Q: The target is a polyketide cyclase from Actinomycetes.

Target sequence: MWTTGTHVDASPDVVWQILTDLDLWPKWGPTVSRARLTAGPLELGARGTVTTPVGISVPFEITDFEPEHRWAWKVAGIPATAHGVSPQQSGCRVWMSSPVWAPAYLPVLAVAVHRIAEMAEHVNAG

Starting nanobody sequence: QVQLQESGGGLVQPGGSLRLSCAASGTTNSLFLMGWYRQAPGKERELVASIHENDSTTYAESVEGRFTISRDNVKNTLYLQMNSLKPEDTAMYYCRDETDASWGQGTQVTVSS

Here is the predicted structure of the unmutated complex.
């Protein structure tokens, strides 16, 4: 997998909340305009729908879920990105990975991790 | 797919030292976020130490000051230097690529008098 990440001057718990709150995905995910779960909470095996900015909706399924640490998914039945947070002595580090066959998606993930860092640091400053 | 192979475990007396190695293959970003975990009999697997691509490290409180995580990106190898070993450190030790969620097979460390 191809991985990018950035330091976040905020609690890893805040970053995890931003990563797992589907209402916030459009705020940091450049390719997401809306996301919904079919039922229940975000957890291993959870299914839902993501909608692109051009209005195309595709199903997703959570394939890896480690609370407070990482999650990964399939989109339209295809293994897609992974997302996580790792504690540091000061703050934390948010990271995202693209599949080995999709290195060109890495710049999109780089935008996403920077947006999450800004969002988390605003919460911490408030 | 990342493949991980641990080595360097063994039997050691209290106060002794061991150096664990984890050889990685198949990764495309050499060792971006790596961790050492351990699992003692009857216990949950726990994080012992982690290292980021910028060499930032974290340690479990129980091992801080005694264990040192490091890596060699040329050899794609992760290390755990374990000093001042205690019987409580007895466990199966696993390396993990955190971004790929890949585990090694484990190497046994036994600290016994």

A: Every structure and outcome here is a computed prediction, and none has been confirmed by experiment.

Q: Numbering sequentially along each chain, the first candidate has the binder mutations N29S and T99V. In CDR1, N29 lies against target W2 and hydrogen-bonds to the backbone of target T3. In CDR3, T99 rests on target W95, its backbone bonded to target R70. How does the pair alter recognition of the target?

A: Predicted recognition improves, making this the incumbent, the design that further mutations build on. S29 has no lasting contact, while V99 keeps those of threonine. Replacing a hydroxyl with a methyl may suit the tryptophan ring, but neither mutation can be credited separately.

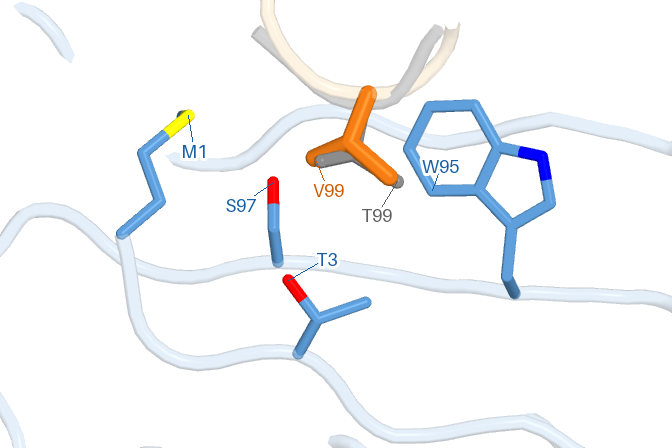
T99V is shown with target M1, T3, W95 and S97, with the old side chain gray, the new one orange and target residues blue. In every panel, a dashed line is a polar contact in that particular model; the text counts only contacts that most of the models share.

Q: Binder L33 sits against target S86 and W95, while S50 in CDR2 has no regular partner. How would L33I with S50H change engagement?

A: Modelled engagement is about the same, so the incumbent stays. I33 meets the same residues as leucine, and H50 only grazes target S86. A similar hydrophobic side chain seems acceptable at 33.

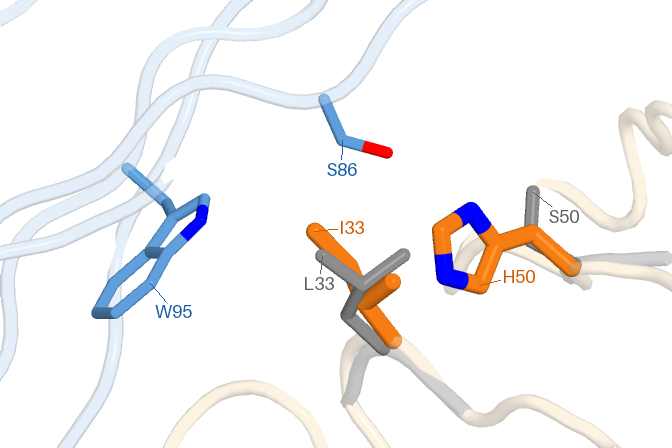
L33I and S50H are shown with target S86 and W95.

Q: In CDR2, H52 hydrogen-bonds to target S86 and lies against it and target R93, while E53 forms a salt bridge with that arginine. Is H52D with E53D a gain-of-affinity change?

A: No, predicted affinity is essentially unchanged, and neither is kept. D52 still touches target R93 but bonds to target Q88, and D53 preserves the salt bridge. Trading one polar partner for another may be an even exchange.

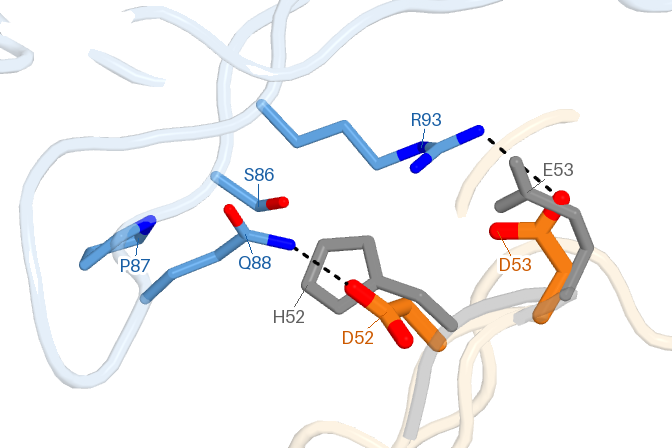
H52D and E53D appear with target S86, P87, Q88 and R93.

Q: S56 in CDR2 hydrogen-bonds to target Q88. Would S56R strengthen the binder's grip?

A: No, the predicted grip is far weaker, and the mutation is dropped. No reliable bound arrangement emerges, so contacts cannot explain it. Possibly a long, positive side chain is hard to accommodate near target R93 with the loop as it stands.

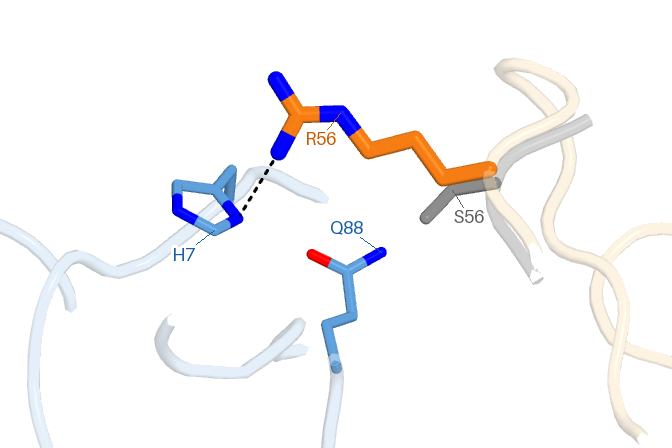
S56R is shown with target H7 and Q88.

Q: In CDR1, S29 has no stable contact, and F32 lies across target T3, T4 and W95. What do S29T and F32L do to recognition?

A: Computed recognition worsens greatly, and the incumbent stands. The binder cannot be placed with confidence. Leucine may fail to cover the target strands as a flat aromatic ring does, although S29T could share the blame.

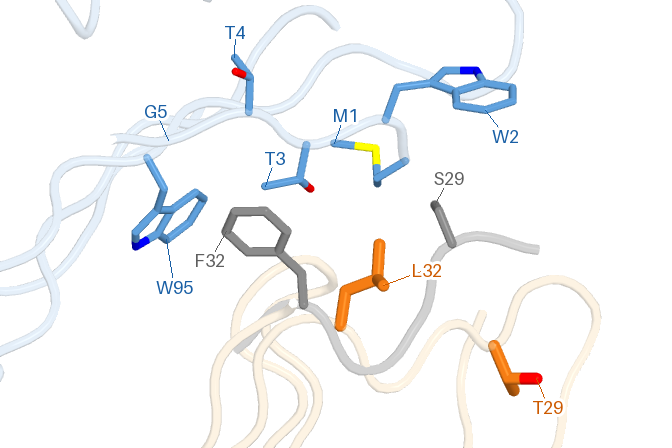
F32L and S29T appear with target M1, W2, T3, T4, G5 and W95.

Q: How would S50A, at a binder position with no consistent target contact, change engagement?

A: It leaves predicted engagement about level and is not adopted. Alanine makes no lasting contact either. Given the earlier histidine result, position 50 seems to contribute little.

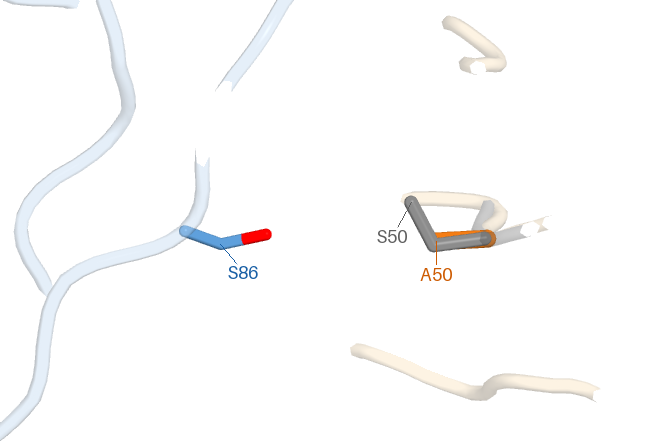
S50A is shown with target S86.

Q: T58 in CDR2 rests against target Q88. Is T58Y a gain-of-affinity substitution?

A: Yes, predicted affinity improves, and this becomes the incumbent. Y58 covers target P87 as well as Q88, and the favorable fit of aromatic rings against proline is a likely reason. Elsewhere, binder H52 gains a hydrogen bond to target R93, while binder F32 and L33 ease away from target W95 and S86, respectively.

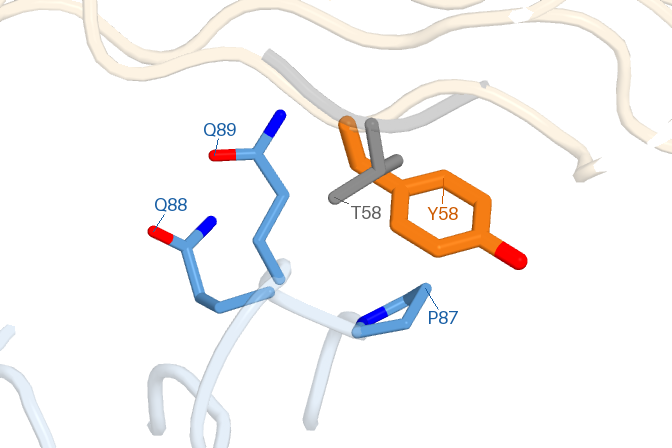
T58Y appears with target P87, Q88 and Q89.

Q: A101 in CDR3 sits against target R70. Would A101Y tighten the grip?

A: No, the modelled grip weakens sharply, so alanine stays. There is no trustworthy complex to inspect, but tyrosine may be too bulky for the space beside target R70.

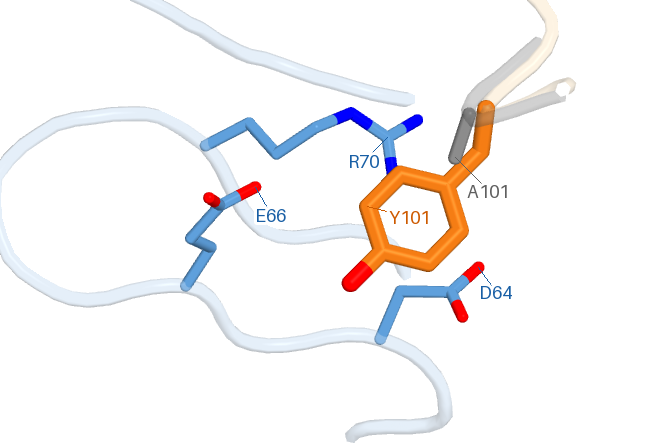
A101Y is shown with target D64, E66 and R70.

Q: T28 in CDR1 now has no persistent contact, and binder S56 still hydrogen-bonds to target Q88. How does T28V with S56R alter recognition?

A: Predicted recognition is far worse, and both are discarded. V28 finds no partner, and R56 leans on target Q88 without the hydrogen bond. Binder H52 also loses its bond to target S86, though binder L33 settles back against that serine. The lost hydrogen bonds may account for the decline, but a cost from T28V cannot be excluded.

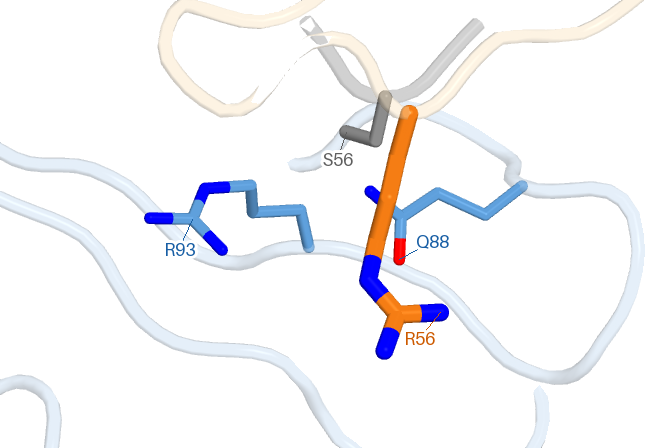
S56R appears with target Q88 and R93.

Q: Binder F32 covers target T3 and T4, and binder Y58 covers target P87 and Q88. How would F32S with Y58M change engagement?

A: Engagement is predicted to weaken severely, leaving the incumbent in place. The binder's position becomes uncertain. Removing both aromatic rings plausibly strips away important packing surface, though their effects cannot be separated.

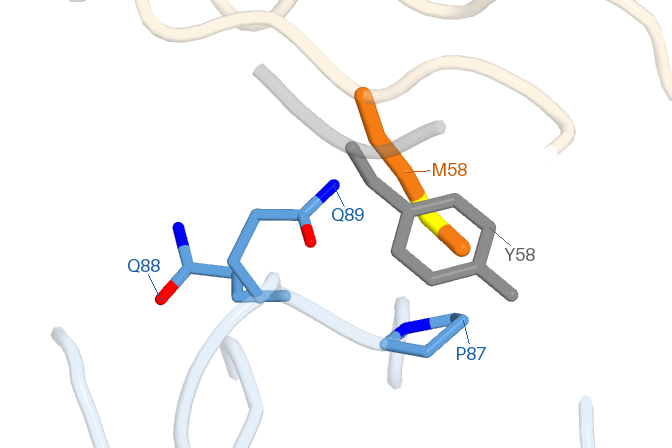
Y58M is shown with target P87, Q88 and Q89.

Q: Binder L33 now only brushes target S86 and W95, and binder A101 touches target R70. Does L33M with A101Y bring a gain in affinity?

A: No, expected affinity falls steeply, and the candidate is set aside. No dependable binding geometry appears. A101Y did similar damage alone, so it could suffice as the cause, leaving the effect of methionine unknown.

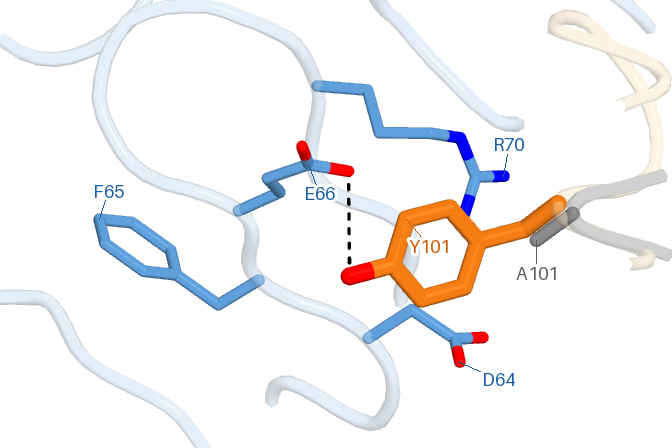
A101Y appears with target D64, F65, E66 and R70.

Q: N54 in CDR2 makes only glancing contact with target R93. Would N54E strengthen the grip?

A: No, it weakens the predicted grip, and asparagine is retained. E54 forms no lasting contact, so no salt bridge with target R93 results. The contacts say little about why it does worse, but an acid near an arginine evidently need not pair with it.

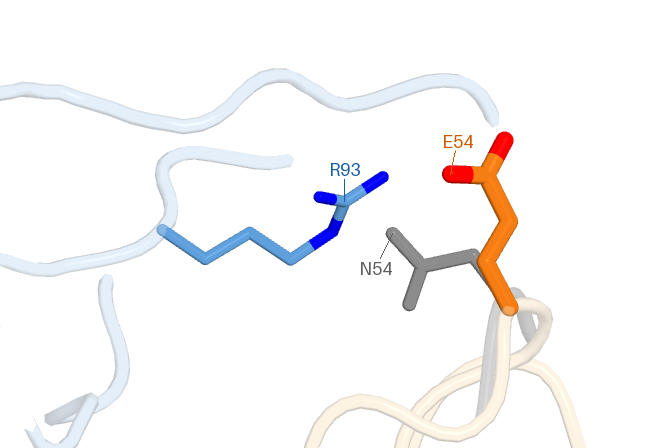
N54E is shown with target R93.

Q: Binder H52 hydrogen-bonds to target S86 and R93 and rests on the latter, while binder S56 bonds to target Q88. How does H52D with S56R alter recognition?

A: Modelled recognition improves, and the incumbent takes on both mutations. D52 stays against target R93, now in a salt bridge, and hydrogen-bonds to target Q88. R56 lies along target H7 and Q88. Binder T57 gains a backbone-to-backbone hydrogen bond with target Q89, binder F32 returns to target W95, and binder V99 reaches target T3.

The mutations appear to cooperate, since R56 fared badly in both candidates with H52, and D52 brought no gain alongside E53D in an earlier background. Aspartate may offset the added positive charge near target R93 while taking over the bond to Q88 that serine supplied.

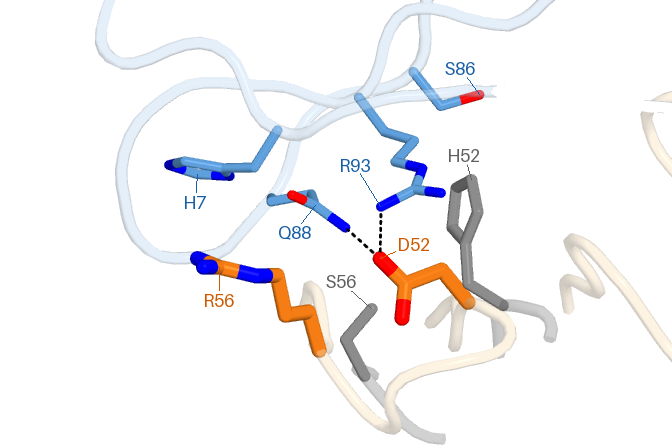
H52D and S56R appear with target H7, S86, Q88 and R93.

Q: Binder L33 still just skims target S86 and W95. How would L33N change engagement?

A: It greatly weakens computed engagement, so leucine remains. No convincing complex forms, and the light contacts do not explain so large a loss. Since isoleucine seemed tolerated, a hydrophobic residue here may support the binder's loops or shield target W95 from water.

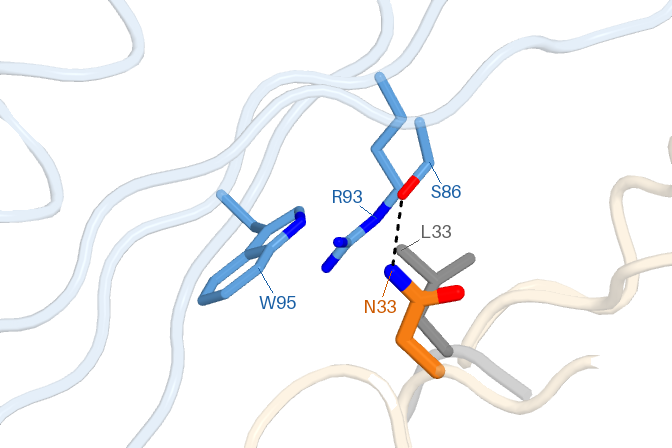
L33N is shown with target S86, R93 and W95.

Q: Binder D52 pairs with target R93 and bonds to target Q88. Binder V99 touches target T3 and W95, its backbone bonded to target R70. Do the reversions D52H and V99T raise affinity?

A: No, predicted affinity drops markedly, and the incumbent holds. The binder has no well-defined placement. Putting R56 back with H52 recreates a pairing that did poorly before, which fits a dependence on D52, though the more polar T99 may also contribute.

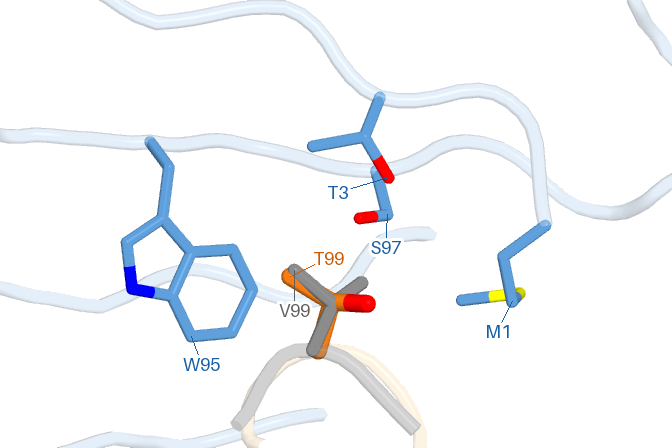
V99T appears with target M1, T3, W95 and S97.

Q: In CDR2, Y58 lies over target P87 and Q88, and the backbone of Y59 hydrogen-bonds to target Q89. Would Y58S with Y59W strengthen the grip?

A: No, the predicted grip is much weaker, and neither is kept. S58 touches target Q88 and Q89 but leaves P87, while W59 keeps the backbone bond and adds packing against Q89. Binder framework residue L47 also loses target P87, and binder T57 loses its backbone bond to target Q89. Uncovering the proline is a plausible cause, although the larger tryptophan might itself shift the strand.

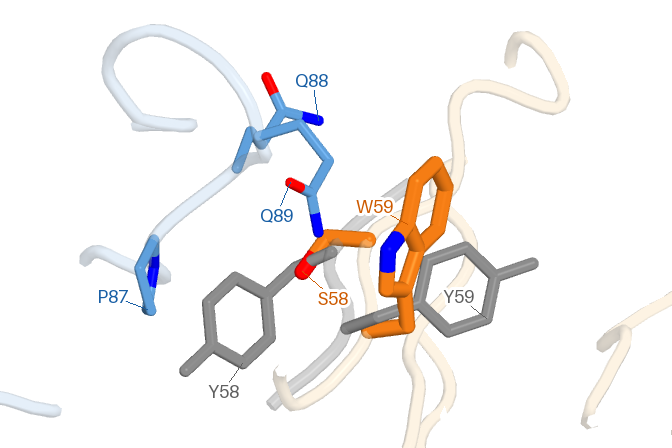
Y58S and Y59W are shown with target P87, Q88 and Q89.

Q: Which design is best overall?

A: The incumbent, carrying N29S, H52D, S56R, T58Y and T99V. It is predicted to bind far better than the starting nanobody, and its interface is modelled with confidence.

Final sequence: QVQLQESGGGLVQPGGSLRLSCAASGTTSSLFLMGWYRQAPGKERELVASIDENDRTYYAESVEGRFTISRDNVKNTLYLQMNSLKPEDTAMYYCRDEVDASWGQGTQVTVSS

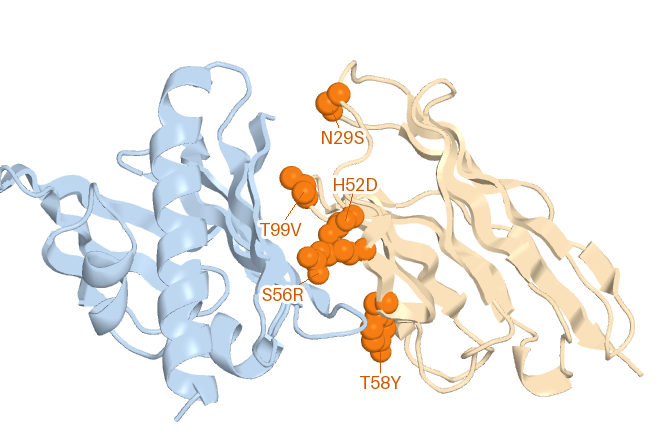
The whole final complex is shown with the target pale blue, the binder pale orange and the side chains that differ from the start as orange spheres.

Q: What does this target want from a binder?

A: The predictions favor a CDR2 that combines charge pairing with aromatic packing. Acidic residues at binder 52 and 53 pair with target R93, and tyrosine at 58, joined by binder L47, covers target P87. The backbones of binder 57 and 59 hold target Q89. Arginine at 56, against target H7 and Q88, is favored only alongside aspartate at 52.

Around target T3, T4 and W95, they favor nonpolar binder side chains: phenylalanine at 32, leucine or isoleucine at 33, and probably valine at 99, though the evidence for 32 and 99 comes from paired mutations. Target R70 takes backbone hydrogen bonds from binder 98 and 99 and sits against a small alanine at 101, while binder R96 pairs with target E66 despite the like charge of R70 nearby.

They disfavor a bulky ring at binder 101, polar asparagine at 33, glutamate at 54, R56 together with H52, and combinations that remove the ring at 32 or 58.